Substitutions in a minibinder against AcpY

The target was AcpY from Yersinia enterocolitica: MKPENSQECWLKSELTQIRAYAGATQHWDMQSRLIVDLHLDSLEMLELVSSVEKHTEQPLQDEIWMKWYRVQDVLDYLEEITH

The starting design was a 76-residue minibinder: PSEEELELMWAREKIEERMRYLEELKEKYKGTELEELVEETIRWGRNYKGSPIDFIMDFAPPMRRILKGMAEIAAQ

A model of the two together, with the target as the first chain:
């Protein structure tokens, strides 16, 4: 969606940085699965969670982010919380 | 090996790495409030019955609590 450009850009940049540290260069998009396509391990997931908390200035409860399956789910959360 | 087999091998290797890390944390934080939480997490990991892929996500919440506890001690 066009109204999502700033959150989408932030998320793309953040995931690119997390994956670059892990040495991952494979193509991905908003439909990519966080674990099985991007291969985020537990600590990389926590880096993402911490970054999202900092970005939104809101606490992020475990029951929310543990349901994240695709990158789109993270974007949907960002759009909802920063609406 | 198939992509799925490679992912399982990757996940198993990460599990072993994380369990060793927890044992190091147990020693480092011996005698602190964090020791009990680390011990509980070690027992949880040893008794985990899900797939290695499921472990990756399921390990994150207990590790999050440990990392928060470490930050709290450092702030003292």
């Amino acid at each position: 969606m066009k109204p999502e450009n700033s959150q989408e850009c932030w998320l793309k940049s953040e995931l690119t940085q997390i994956r670059a540290y892990a040495g991952a260069t494979q193509h991905w998009d908003m439909q990519s699965r966080l674990i099985v396509d991007l291969h985020l391990d537990s600590l990389e997931m926590l880096e993402l969670v911490s970054s999202v908390e900092k970005h939104t200035e809101q606490p992020l409860q475990d029951e929310i982010w543990m349901k994240w399956y695709r990158v789109q789910d993270v974007l949907d959360y960002l759009e909802e919380i920063t609406h | 090996p198939s992509e799925e087999e490679l992912e399982l091998m990757w996940a198993r290797e990460k599990i072993e790495e994380r369990m060793r890390y927890l044992e190091e944390l147990k020693e480092k934080y011996k005698g602190t409030e964090l020791e009990e939480l680390v011990e509980e997490t070690i027992r949880w990991g040893r008794n985990y019955k899900g797939s290695p892929i499921d472990f990756i996500m399921d390990f994150a919440p207990p590790m999050r609590r440990i990392l928060k506890g470490m930050a709290e001690i450092a702030a003292q």

The structures and binding effects described here, however plausible, were computed and not measured.

1. We began with V38I, in the binder's second helix, where the valine had no lasting contact with AcpY. Under this variant, interaction with the target was predicted to be favoured. The isoleucine stayed clear of the target too, although the binder's K14 now rested against target D41. An extra methylene could have adjusted the binder's own packing, but the contacts offered no direct explanation. V38I was carried forward, making this design the incumbent, the best so far.

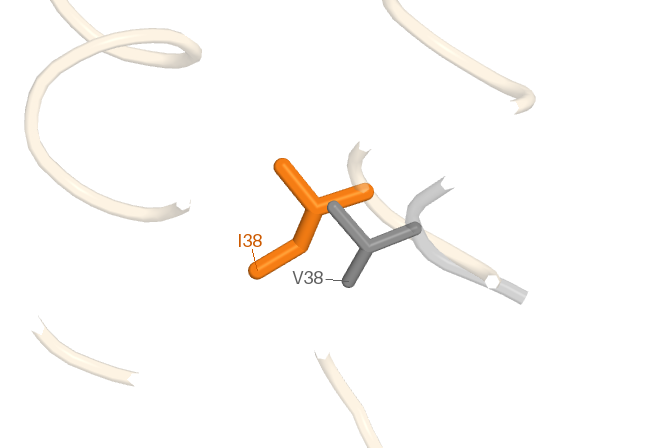
V38I, with no target residue near enough to draw; in the close-ups the old side chain is gray, the new one orange and target residues blue. Dashes in these pictures mark polar contacts in a single prediction; the description keeps to bonds found in a majority of the models.

2. Next came E7M/M57F. In the first helix, E7 lay against target V36, close to the like charge of target D37. In the third helix, M57 nestled among the target's I35, M45, W65 and M66. With E7M/M57F, the binder ranked far below the incumbent in predicted binding. No reliable bound arrangement emerged, so there were no new contacts to read. A rigid phenyl ring may have fitted poorly where flexible methionine could bend around its neighbours, but E7M could also have contributed. We kept neither substitution.

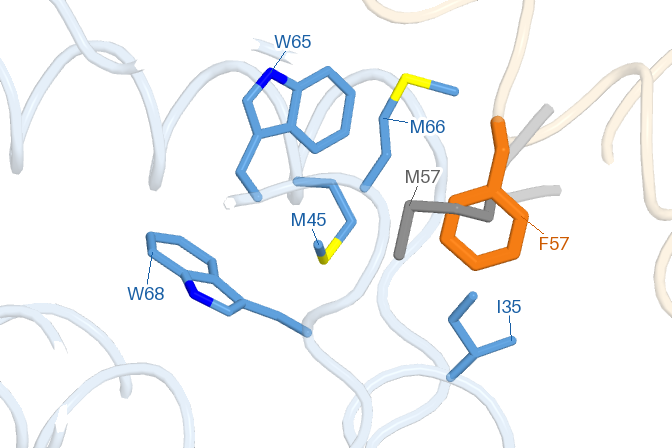
M57F beside target I35, M45, W65, M66 and W68.

3. K28L replaced a first-helix lysine that lay away from the interface. In the prediction, it was an improvement. The leucine did not reach the target either, while the binder's A60 regained a contact with target S42 that it had made in the starting design. Leucine sits well in helices and may have steadied this one, though any such effect was indirect. K28L joined V38I in the incumbent.

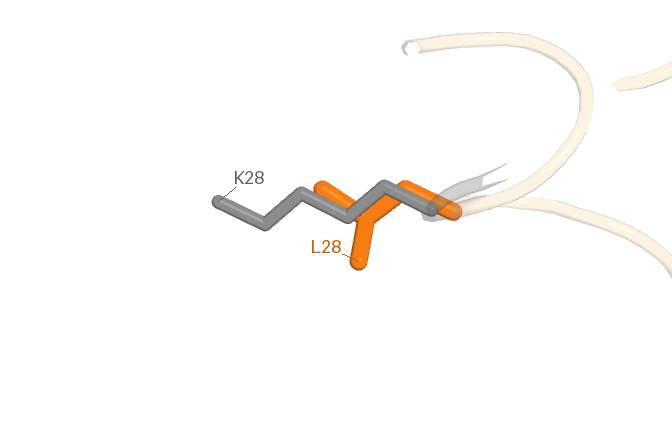
K28L, with no target residue within drawing range.

4. In R18L/F55H, the first-helix arginine had formed a salt bridge with target D41 and leaned on target L43, while F55, in the third helix, only grazed target S42. The computed binding of this variant was much weaker than that of the incumbent. It could not be placed on the target with confidence. Leucine can imitate the greasy stem of arginine but not its charged, hydrogen-bonding tip, which was one plausible cause. A polar histidine in place of F55 might also have disturbed the binder's packing. The two effects could not be separated, and the pair was dropped.

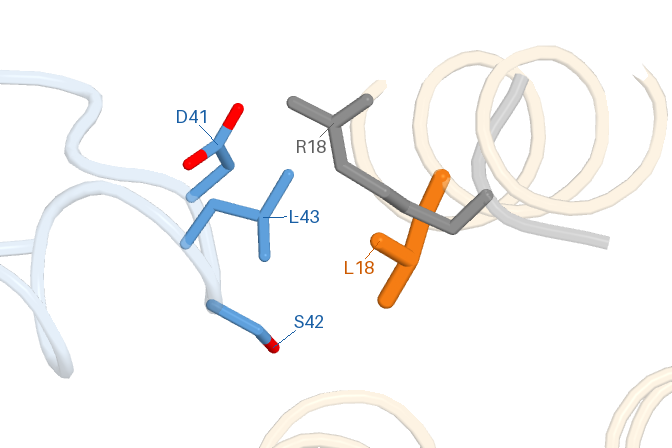
R18L near target D41, S42 and L43.

5. I53F altered a third-helix residue that sat against target V36. With this substitution, the complex was expected to form less readily. The phenylalanine still met V36, but farther along the helix the binder's M63 lost contact with target L43. The larger, flatter side chain apparently gained no new partner and may have shifted how the helix lay. Isoleucine stayed.

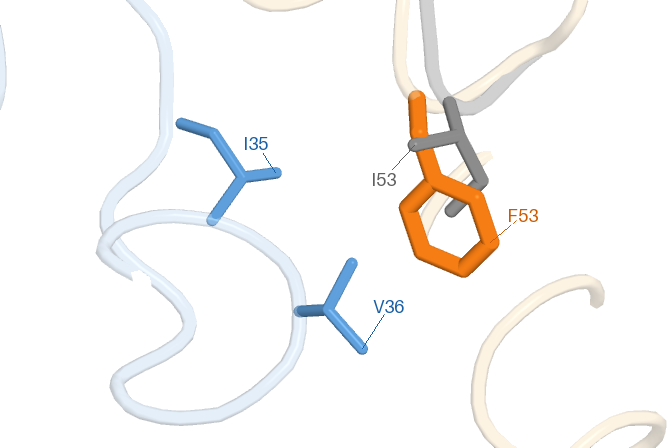
I53F alongside target I35 and V36.

6. E4R reversed a charge near the start of the first helix, where the glutamate had no persistent partner on AcpY. It rendered the binder neither more nor less potent in predicted binding. The arginine found no partner either. Although the target's binding surface carries several acidic residues, a positive charge this far out seemed to offer nothing, and the incumbent stood.

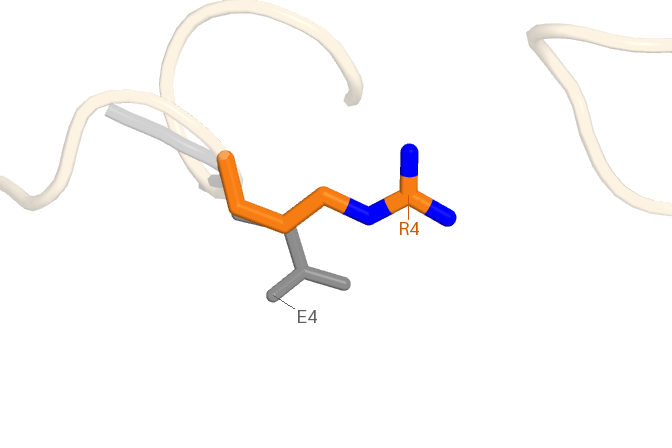
E4R, with no target residue close enough to show.

7. K30R/E39K combined a conservative exchange in a binder loop with a charge reversal in the second helix. Neither original residue engaged the target. Under this variant, the modelled interaction was essentially unaffected. Both new side chains also remained off the interface, presumably in solvent, where either charge is easily accommodated. We did not retain them.

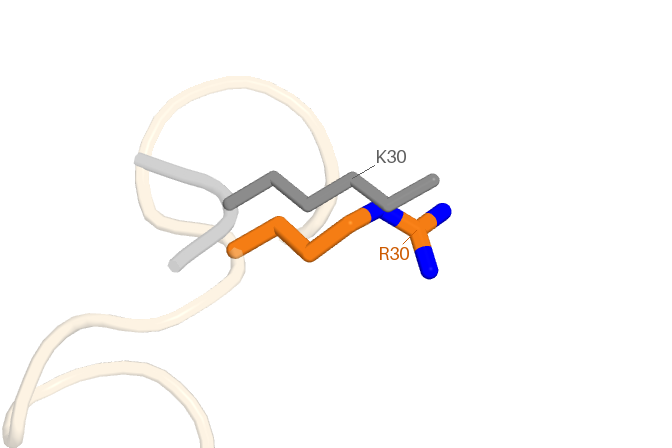
K30R, with no target residue near enough to appear.

8. E39K was then tried alone, again replacing the glutamate that lay clear of AcpY. With it, the binder ranked alongside the incumbent in predicted binding. The lysine made no lasting contact. This also suggested that the previous variant had not concealed a gain and a loss cancelling each other. The incumbent was unchanged.

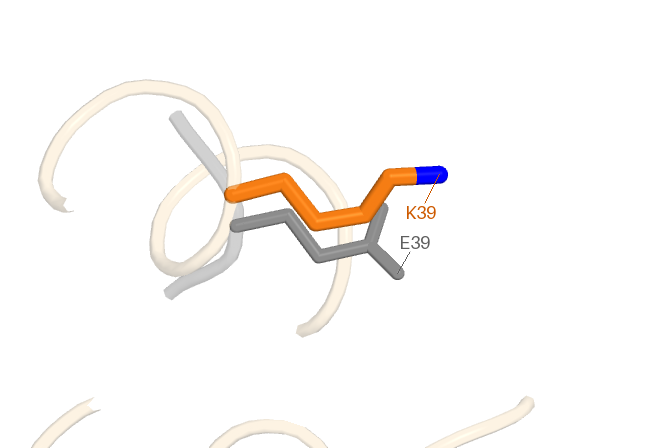
E39K, with no target residue in range of the drawing.

9. F59L/L67Y changed two residues of the third helix. F59 rested on target S42, and L67 just brushed target L43 and L46. The pair was predicted to be a large setback. The model gave no trustworthy complex. A bulky tyrosine with a polar hydroxyl may have crowded the two target leucines, or leucine at binder position 59 may have supported the helix differently. Neither was tested alone, so the cause stayed open, and both were discarded.

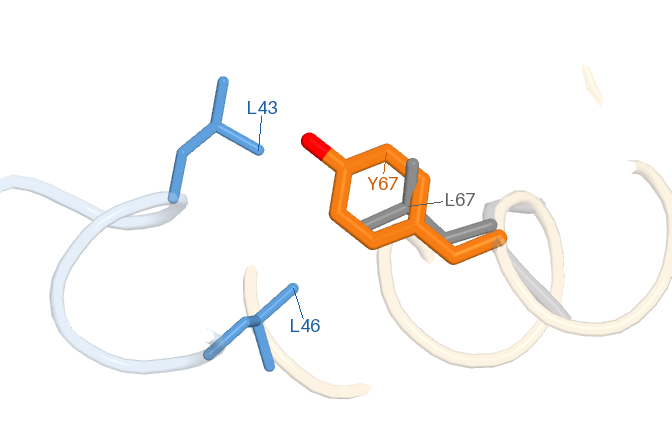
L67Y near target L43 and L46, with the variant laid onto the earlier design's pose.

10. R64Q concerned a third-helix arginine with several roles. It lay across target L46, formed salt bridges with target E53 and D62, and hydrogen-bonded to the backbone of target L60. Here the computed binding was far weaker than the incumbent's. No dependable binding pose remained, and this time a single substitution was responsible. Glutamine can make hydrogen bonds, but it is shorter and neutral, so it probably could neither span these partners nor offset the two acidic side chains. R64 was kept.

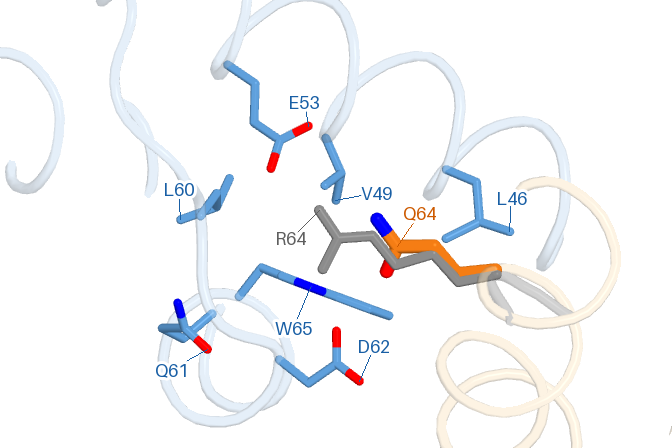
R64Q among target L46, V49, E53, L60, Q61, D62 and W65, with the variant superimposed on the earlier design's pose.

11. In I15M/F59I, the first-helix I15 had no regular contact with the target, while F59 again started out against target S42. With these substitutions, the complex was expected to form more readily. M15 stayed off the interface, and I59 only skimmed S42. Elsewhere, binder E7 gained a salt bridge with target R33, and binder R18 a hydrogen bond to target S42. In exchange, the binder gave up a backbone hydrogen bond between its I56 and S42, the contact of its A60 with S42, and that of its M63 with target L43.

This looked like a small reseating of the binder that favoured the polar contacts of the first helix, though neither substitution could be credited alone. It also showed that F59 was replaceable, at least in this combination. Both substitutions entered the incumbent.

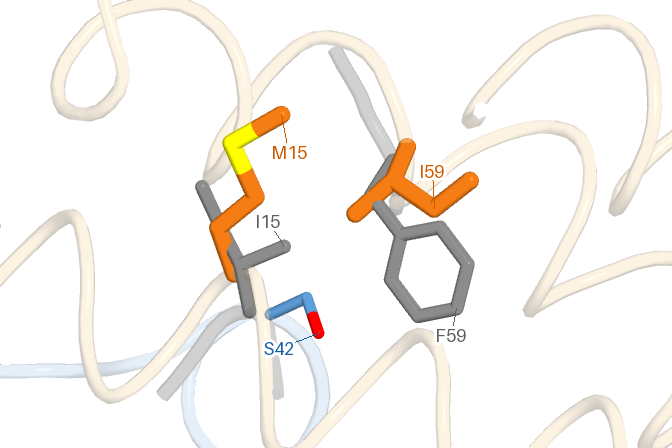
F59I and I15M, shown with target S42.

12. M57Y returned to the methionine surrounded by target I35, M45, W65 and M66, now as a lone substitution. It rendered the binder much less potent in predicted binding. No convincing complex was found. Both aromatic replacements at this position had now gone with the same result, which suggested that this hydrophobic hollow needed a slender, flexible chain and had little room for a ring. Burying tyrosine's hydroxyl may have added to the cost. Methionine remained.

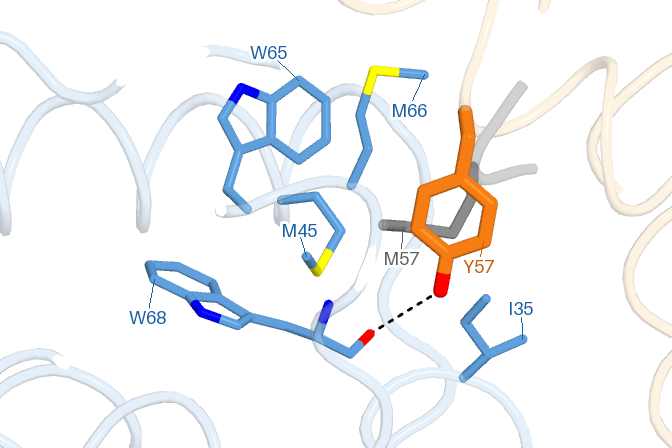
M57Y with target I35, M45, W65, M66 and W68 around it.

13. Then came R18E/R65Y. By now, binder R18 had a salt bridge to target D41, a hydrogen bond to target S42 and a contact with target L43. R65, in the third helix, barely reached target D62. Under this variant, the interaction was predicted to be disfavoured. E18 hydrogen-bonded to S42, including its backbone, but placed a negative charge next to D41. Binder Y65 made a hydrogen bond to target D62, and binder M63 settled against target L43 and L46. Trading a salt bridge for repulsion probably outweighed these gains, although the pairing left that uncertain. Neither substitution was adopted.

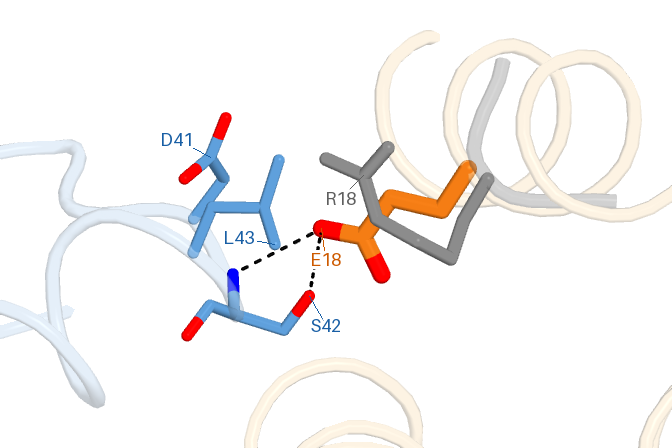
R18E next to target D41, S42 and L43.

14. R18W changed the same arginine alone, with its links to target D41, S42 and L43 at stake. With R18W, the binder ranked far below the incumbent in predicted binding. The tryptophan lay against S42 and L43, but the salt bridge and the hydrogen bond were gone. Binder I56 recovered its backbone hydrogen bond to S42, whereas binder K14 came away from target D41 and binder R64 lost its bond to the backbone of target L60.

Nonpolar contact thus seemed a poor replacement for arginine's polar tip. The glutamate variant, which still hydrogen-bonded to S42, had fared less badly than those with leucine or tryptophan, so charge was probably only part of the explanation, though its companion R65Y may have helped. R18 stayed.

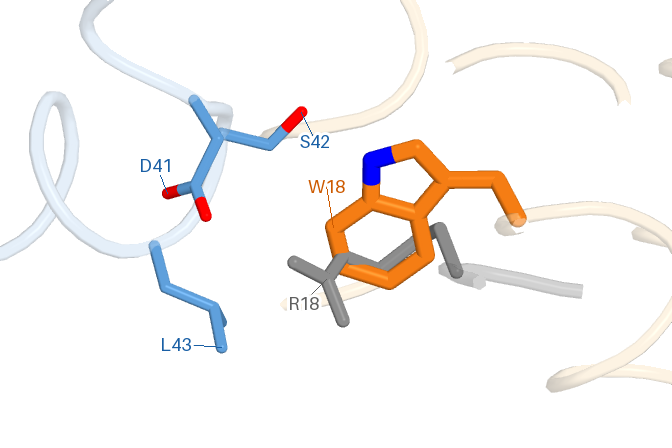
R18W beside target D41, S42 and L43.

15. L28K/I38V restored the starting residues at two binder positions, neither of which was in contact with AcpY. In the prediction, this was a wash. The returning lysine and valine also stayed away from the target. Whatever the two earlier substitutions had contributed, they appeared dispensable once I15M/F59I was present, which cautioned against reading much chemistry into those first gains. The incumbent kept L28 and I38.

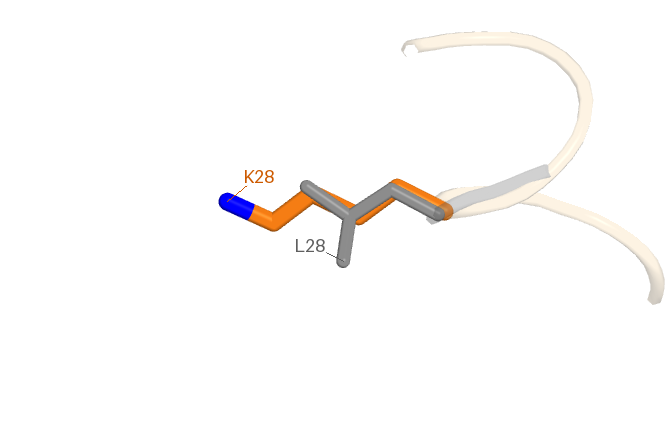
L28K, with no target residue sufficiently close to draw.

16. I38V/E39K changed two neighbours in the second helix, both clear of the target. The computed binding of this variant was on par with that of the incumbent. Neither new residue reached AcpY, in keeping with the tolerance already seen at these positions. The incumbent stood.

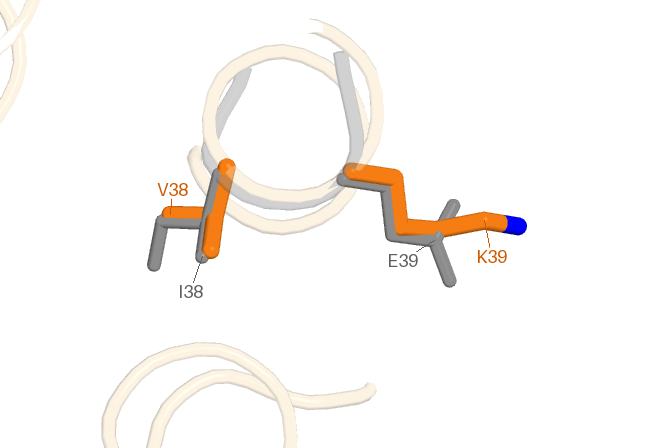
I38V and E39K, with no target residue near enough to include.

The best design overall was therefore the one from variant 11, carrying I15M/K28L/V38I/F59I. Its predicted binding was far better than that of the start, and its interface was modelled with confidence.

Its sequence was: PSEEELELMWAREKMEERMRYLEELKELYKGTELEELIEETIRWGRNYKGSPIDFIMDIAPPMRRILKGMAEIAAQ

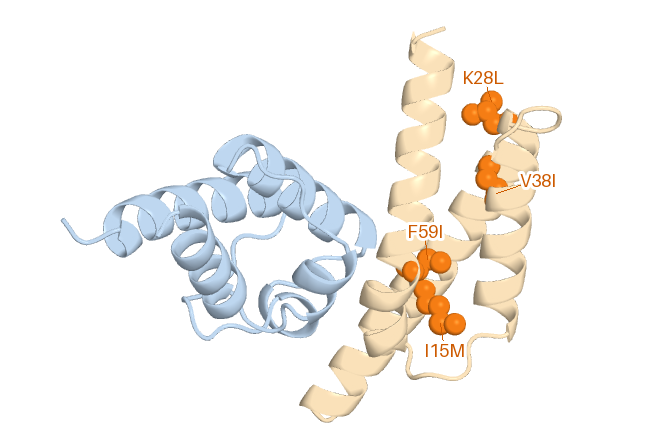
The final complex, with the target in pale blue, the binder in pale orange and the side chains that differ from the start as orange spheres.

What, then, did AcpY want from a binder? The predictions favoured a hydrophobic centre flanked by well-placed arginines. On the third helix, they favoured flexible methionine at position 57, among target I35, M45, W65 and M66, and compact isoleucine at 53, against target V36. Binder W10, I56, A60 and P61 extended that surface, although none was varied. Of the arginines, R64 reached target E53, D62 and the L60 backbone, while R18 engaged target D41, S42 and L43. Binder K14 also lay against D41, and binder E7 paired with target R33.

The predictions argued against aromatic rings at binder positions 53 and 57, against a shorter, neutral side chain at 64, and against hydrophobic or acidic residues at 18. Charge reversals away from the interface made no appreciable difference. The computed gains all came from substitutions outside the interface or at its edge, with the central side chains left in place.